# Designing a minibinder against a HipA N-terminal domain-containing protein

The target is a HipA N-terminal domain-containing protein from Bacteroidota, possibly just one domain of it. The binding site consists mostly of loops, with some helix and strand.

Target sequence: MMFKNIFYRFLKNEEQEDLYIPESSDTFFALFYKDLIIGKLSVKNGVWEFRYSESFKNQDIVQKIIDFPDTEKIYISDKLWPFFAHRIPGLAQPSVKKIIEEENIDHDNEVDLLKRFGHKSIANPFELTPELG

Starting binder, 75 residues: MVKASEEDVKFLEELLKELKELKEKLLKHPSFDPDNLDEIMNPGSVAYVIYIILEYVQTAILDIEVFLRKVREQQ

Predicted starting complex, target first:
Amino acid sequence: MMFKNIFYRFLKNEEQEDLYIPESSDTFFALFYKDLIIGKLSVKNGVWEFRYSESFKNQDIVQKIIDFPDTEKIYISDKLWPFFAHRIPGLAQPSVKKIIEEENIDHDNEVDLLKRFGHKSIANPFELTPELG
Amino acid sequence: MVKASEEDVKFLEELLKELKELKEKLLKHPSFDPDNLDEIMNPGSVAYVIYIILEYVQTAILDIEVFLRKVREQQ
């Protein structure tokens, strides 16, 4: 069953469709700066969650992420935050379309797109890695 | 191993101060509401532009701070 997620306006492109999160999907990601785990991102029953790691709280080199100004808060949203959503490229790009087709990726599934394309960002050095679960 | 003169360190420290001031100015801008995800994700909005700039500024701050810490640890 496909649910129409709240459209991510950051990715406004005439060729892009609404993204969705499967309600029964449980997926986990870890966010790293080099060897430092910064925090964990997860999605469960259509709801995103982010929290900082204890390791992040015990260091003073890496500043807090713009989206998450409170290191003690568990952030919950039905929309993927810009920090992560920006990592998904414009789906109308020919090279992206080719990857989606060759790897049989569901181009409407935000979780699958984040897994495939979300590892690196052009705006920051933080790497997002899916966790096997 | 990093190399920096005292003049280079002073320059980077001044640049770091300027970047932090810019970050604070951007965070306080009336058109930027960190809780309004729809507006921040809208490429036609000032909030979108501010958020993008904030990401690059914060990365620049991190790079300078990492470099300066390496210089200090070598002294």

All structures and outcomes here come from computer prediction, and none has been tested in the laboratory. Every replacement is in the binder, and each mutant is built from and compared with the running best.

## Helix 3 and the binder's loops

What does Asn42 to Asp do? The modelled interaction is essentially unchanged. Neither side chain at this loop position keeps in contact with the target, and Asn42 stays.

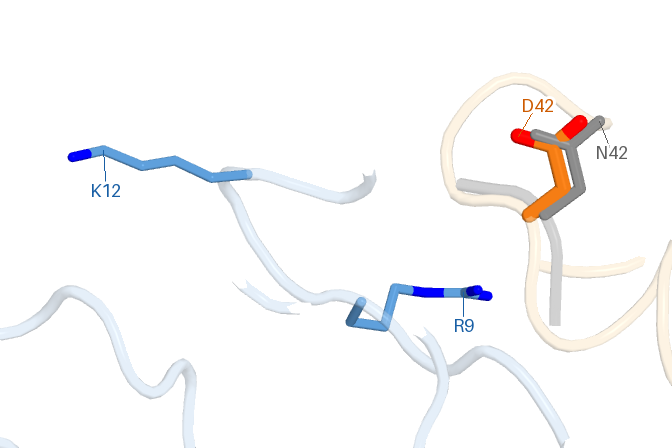
Asn42 to Asp with target Arg9 and Lys12; close-ups show old side chains in gray, new ones in orange and target residues in blue. Throughout, dashed lines are the polar contacts of just the one model drawn; the text follows the consensus of the predictions, so the two can differ.

How do Gln58 to Asn and Arg69 to Gln fare together? They strengthen the modelled interaction, and both are carried forward. On helix 3, the shorter Asn58 preserves a hydrogen bond to the backbone of target Lys64. Gln69 still lies against target Ile61 but gives up the salt bridge to target Asp60, while the binder's own Ile61 reaches target Gln63. That salt bridge seems dispensable, though neither replacement can be credited alone.

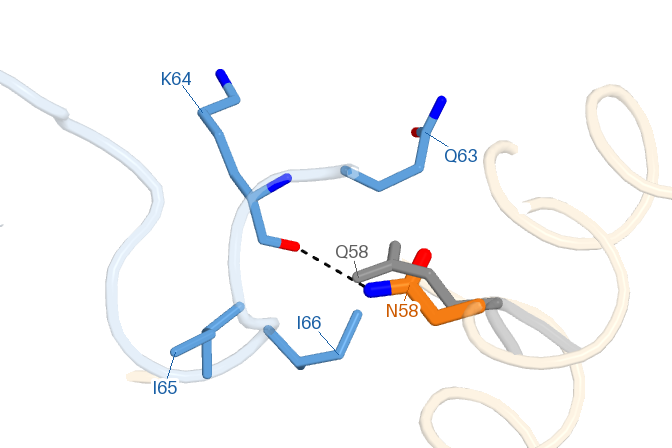
Gln58 to Asn with target Gln63, Lys64, Ile65 and Ile66.

What follows from Tyr51 to Trp, Tyr56 to Ile and Asn58 to Leu? The modelled interaction gets much weaker, and the mutant is dropped. Trp51 keeps tyrosine's hydrogen bond to target Asp67 but loses the one to the target's Phe83 backbone. Ile56 leaves target Ala123, and nonpolar Leu58 cannot bond to the target's Lys64 backbone. These helix 3 losses may add up.

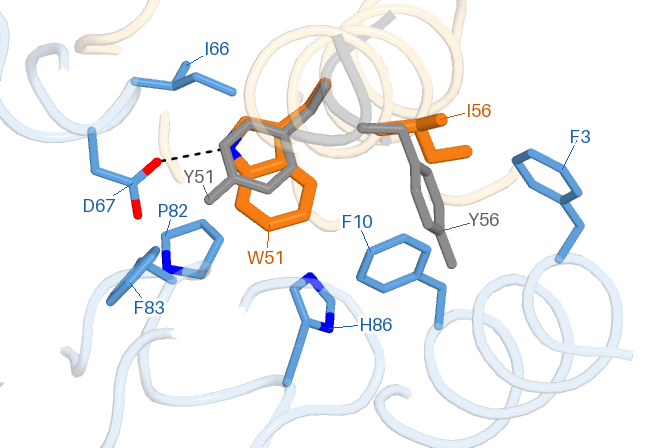
Tyr51 to Trp and Tyr56 to Ile with target residues including Asp67, Phe83 and His86.

What about Phe32 to Thr, Met41 to Phe and Thr59 to Glu? The modelled interaction is far weaker, with no reliable placement of the binder, so all are discarded. Previously, loop residue Phe32 grazes target Ile66, Met41 on helix 2 covers target Pro82, Ala85 and His86, and Thr59 hydrogen-bonds to the target's Ala123 backbone. The new contacts are unknown.

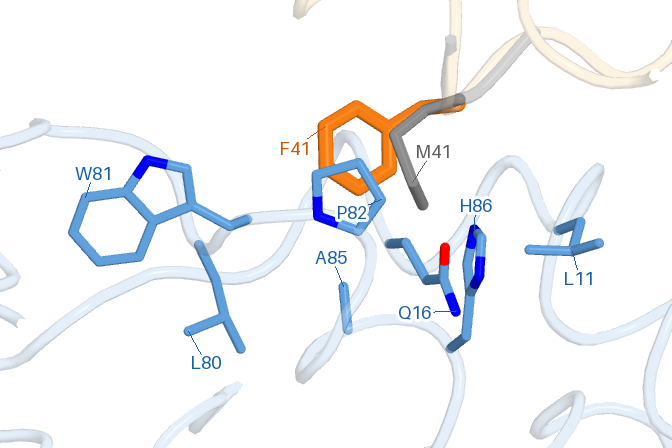
Met41 to Phe, with the mutant overlaid on the earlier pose, near target Pro82, Ala85 and His86.

What happens with Glu65 to Asn? A stronger modelled interaction makes this the running best. The glutamate on helix 3 only brushes target Ile61 and Gln63, whereas asparagine sits against that isoleucine and hydrogen-bonds to its backbone. Unlike a carboxylate, an amide can donate a hydrogen bond, which plausibly explains the gain.

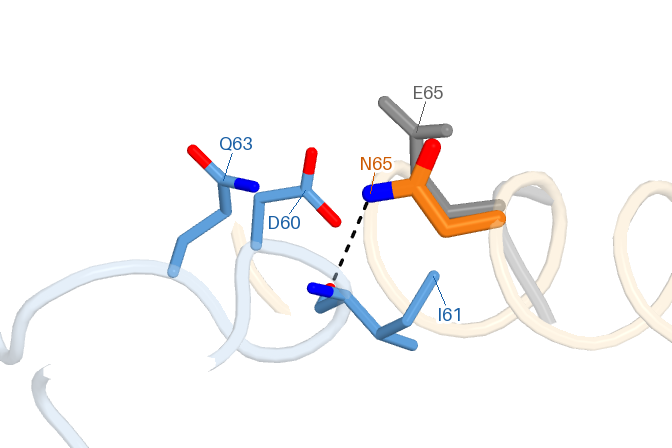
Glu65 to Asn with target Asp60, Ile61 and Gln63.

## Around target Ile66 and Ala123

Where do Leu27 to Phe, Ile52 to Ser and Leu54 to Glu lead? The modelled interaction stays about level, and the running best stands. Phe27 on helix 1 reaches target Ile66 and Pro69, Ser52 loses a faint contact with target His86, and Glu54 meets target Ile66 as leucine does. Gains and losses may cancel.

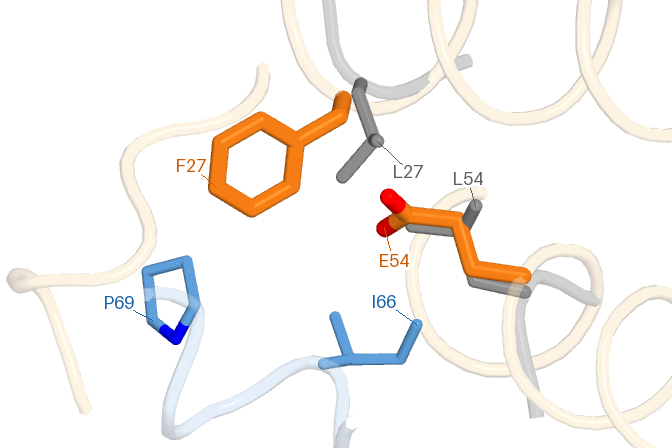
Leu27 to Phe and Leu54 to Glu with target Ile66 and Pro69.

What is the effect of Glu55 to Arg? It weakens the modelled interaction and is not kept. Arginine still touches target Ala123 from helix 3, but the hydrogen bond to target Asn124 disappears and helix 2 loses some packing. Glutamate's ability to accept that bond probably matters.

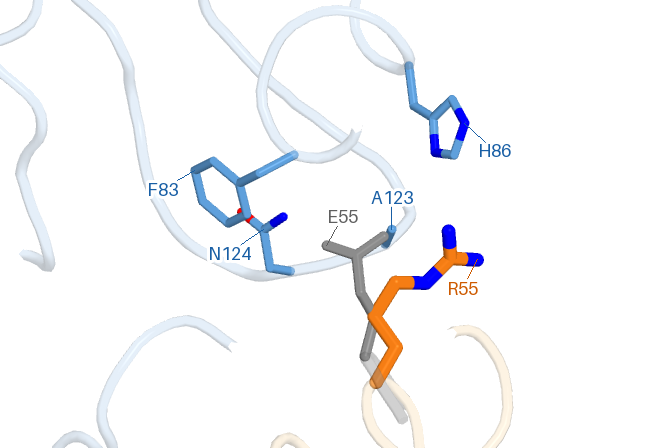
Glu55 to Arg with target Phe83, His86, Ala123 and Asn124.

How does the binder respond to Tyr56 to Phe and Leu62 to Phe? Its modelled interaction weakens sharply, so both are set aside. Phe56 adds contact with target Ile122. Leu62 nestles among target Tyr33, Ile61, Val62, Pro125 and Phe126; the ring replacing it misses Phe126, and binder Asn65 loses its backbone bond. Phenylalanine may be too bulky for this hydrophobic pocket, although it is not tested alone.

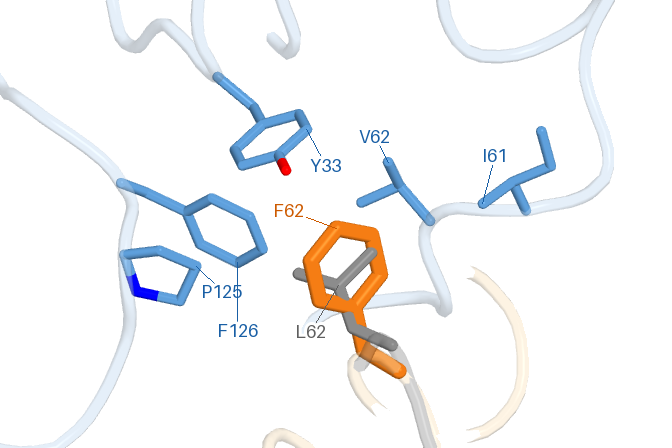
Leu62 to Phe with target Tyr33, Ile61, Val62, Pro125 and Phe126.

And Leu54 to Phe with Ile61 to Asn? This mutant's modelled interaction is much weaker, and it goes no further. Both helix 3 positions keep their partners, target Ile66 and Gln63 respectively, although binder Leu37 leaves target Trp81. The contacts do not explain so large a drop.

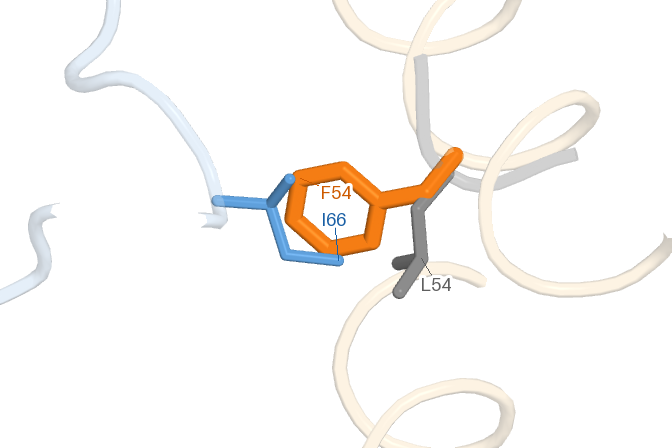
Leu54 to Phe with target Ile66.

## Helix 2 and the neighbouring contacts

What comes of Asp38 to Trp? The modelled interaction weakens, so Asp38 remains. Tryptophan lies against target Lys79 but cannot form aspartate's salt bridge with it, and binder Met41 slips off target Ala85 and His86. Charge pairing appears to suit this helix 2 position better than bulk.

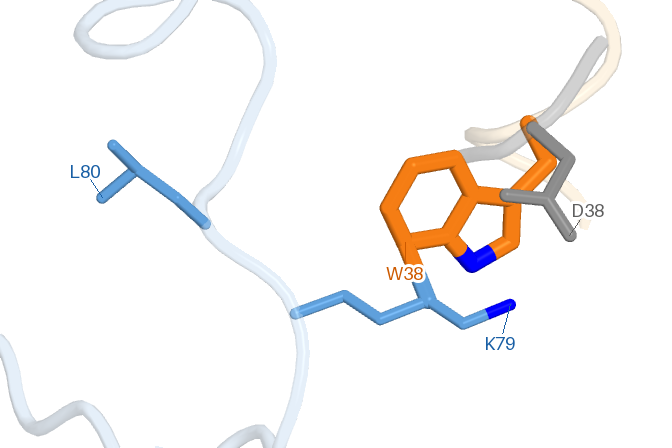
Asp38 to Trp with target Lys79 and Leu80.

How do Phe32 to Val, Glu55 to His and Thr59 to Ile turn out? They leave the modelled interaction far weaker and are dropped. Val32 has no lasting target contact. His55 trades the hydrogen bond to target Asn124 for one to the target's Ala123 backbone, which Ile59, lacking a hydroxyl, no longer makes. Binder Met41 and Tyr51 also leave target His86, so the cause may be shared.

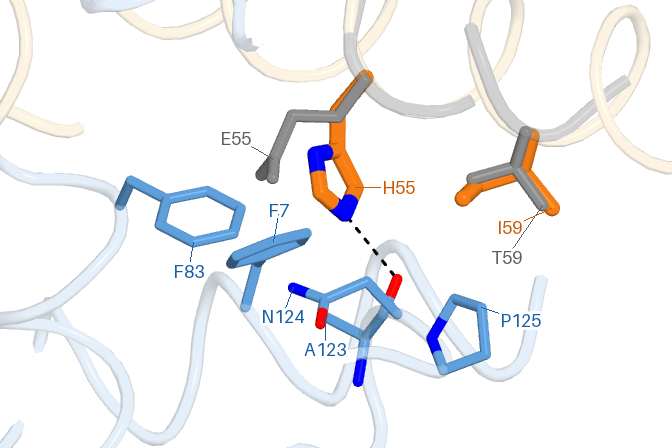
Glu55 to His and Thr59 to Ile, with the old binder overlaid on the new pose, near target Ala123, Asn124 and Pro125.

What do Lys20 to Glu, Pro34 to Ile and Leu37 to Ile bring? The modelled interaction gets stronger, and this mutant becomes the running best. Glu20 on helix 1 just grazes target Gln63, and Ile37 keeps leucine's contacts with target Lys79, Trp81 and Pro82. In the loop, Ile34 reaches target Ile66 and Asp67, where proline has no stable contact. That added packing could help, but no mutant isolates it.

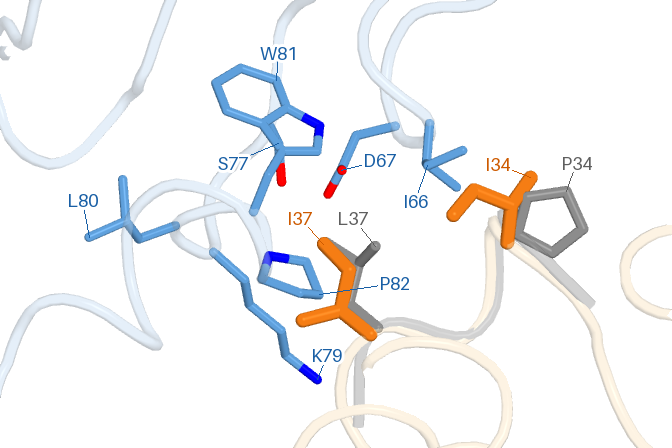
Leu37 to Ile and Pro34 to Ile with target residues including Ile66, Asp67, Lys79, Trp81 and Pro82.

Does Ile37 to Lys make a difference? The modelled interaction hardly moves, and Ile37 is retained. Lysine meets the same target residues, Lys79, Trp81 and Pro82, perhaps because its long carbon chain can stand in for a hydrophobic side chain.

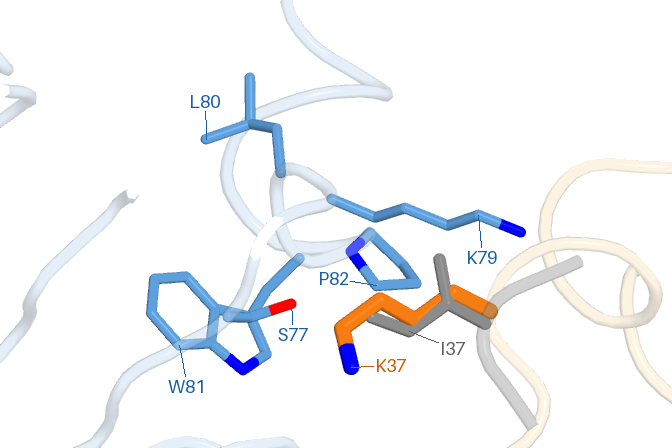
Ile37 to Lys with target Ser77, Lys79, Leu80, Trp81 and Pro82.

What results from Met41 to Arg, Glu55 to Lys and Thr59 to Leu? The modelled interaction is weaker, and none is kept. Arg41 leaves target His86 but gains a salt bridge to target Glu110 and a hydrogen bond to the target's Leu80 backbone. Lys55 bonds to target His86 instead of Asn124, and Leu59 touches target Pro125 but cannot bond to the Ala123 backbone. The new polar contacts apparently fail to offset the losses.

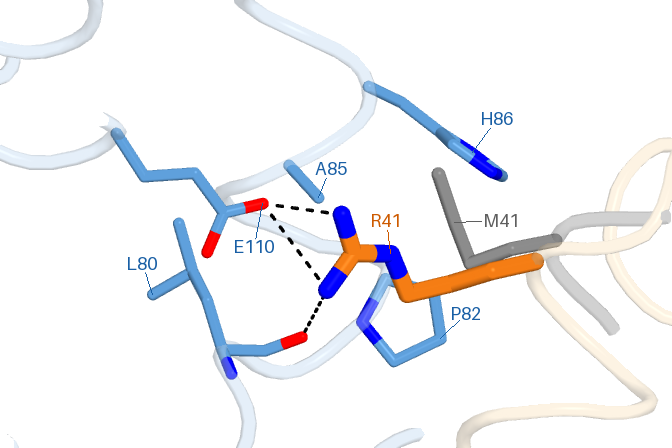
Met41 to Arg with target Leu80, Pro82, Ala85, His86 and Glu110.

## Beside target His86

How does Ile52 to Thr compare? The modelled interaction is much the same, leaving the running best in place. Isoleucine on helix 3 only skims target His86, so losing that contact presumably costs little.

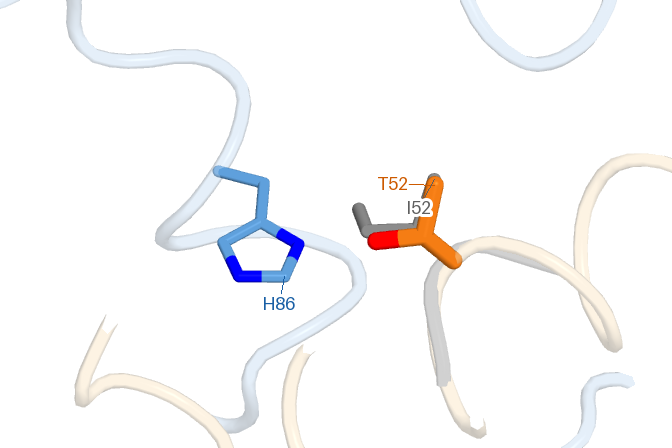
Ile52 to Thr with target His86.

What changes with Tyr51 to Ser? The modelled interaction gets weaker, and Tyr51 stays. Tyrosine lies against target Ile66, Asp67, Pro82 and His86, and hydrogen-bonds to Asp67 and the Phe83 backbone. Serine makes neither bond and only brushes Pro82 and His86. Since tryptophan also misses the backbone bond, tyrosine's combination of ring and hydroxyl seems to fit best.

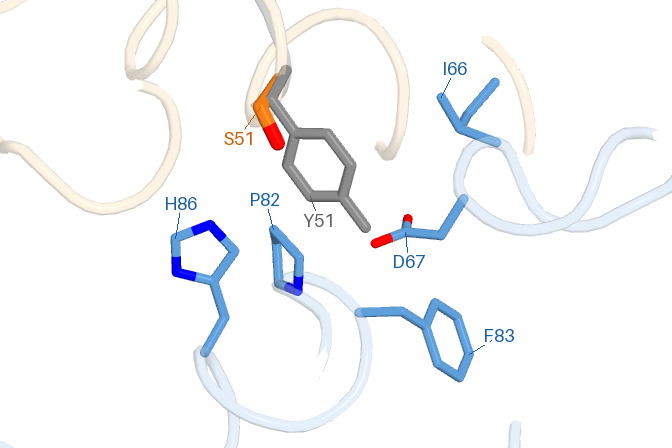
Tyr51 to Ser with target Ile66, Asp67, Pro82, Phe83 and His86.

## What this target wants

The best design carries Lys20 to Glu, Pro34 to Ile, Leu37 to Ile, Gln58 to Asn, Glu65 to Asn and Arg69 to Gln. Its modelled interaction is far stronger than the starting binder's, and its interface is confidently predicted.

Final sequence: MVKASEEDVKFLEELLKELEELKEKLLKHPSFDIDNIDEIMNPGSVAYVIYIILEYVNTAILDINVFLQKVREQQ

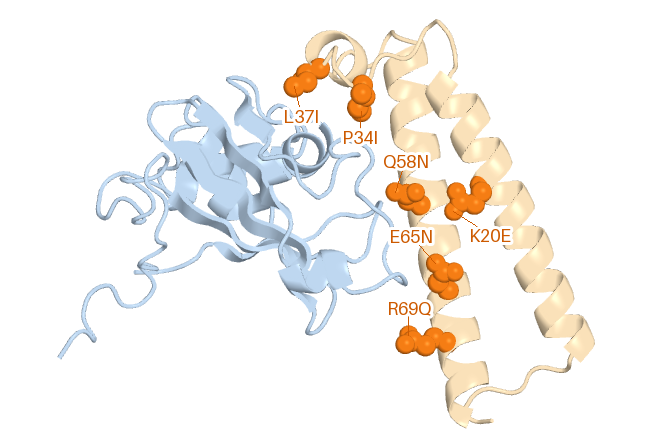
The final complex, with the target in pale blue, the binder in pale orange and side chains that differ from the start as orange spheres.

On helix 3, the predictions favor tyrosine at 51 to reach target Asp67 and Phe83, glutamate at 55 to bond with target Asn124, and asparagine at 65 for the target's Ile61 backbone. On helix 2, they favor aspartate at 38 opposite target Lys79. Single replacements support each choice, and argue against serine at 51, arginine at 55 and tryptophan at 38.

Less directly, they favor Asn58 and Thr59 for bonds to the target backbone, Leu62 in the hydrophobic pocket, Met41 over target Pro82 and His86, and Ile34 against target Ile66. Binder positions 37, 42 and 52 appear tolerant of the replacements tried. Elsewhere, the predictions caution against larger rings in packed positions and against trading hydrogen bonds for hydrophobic bulk.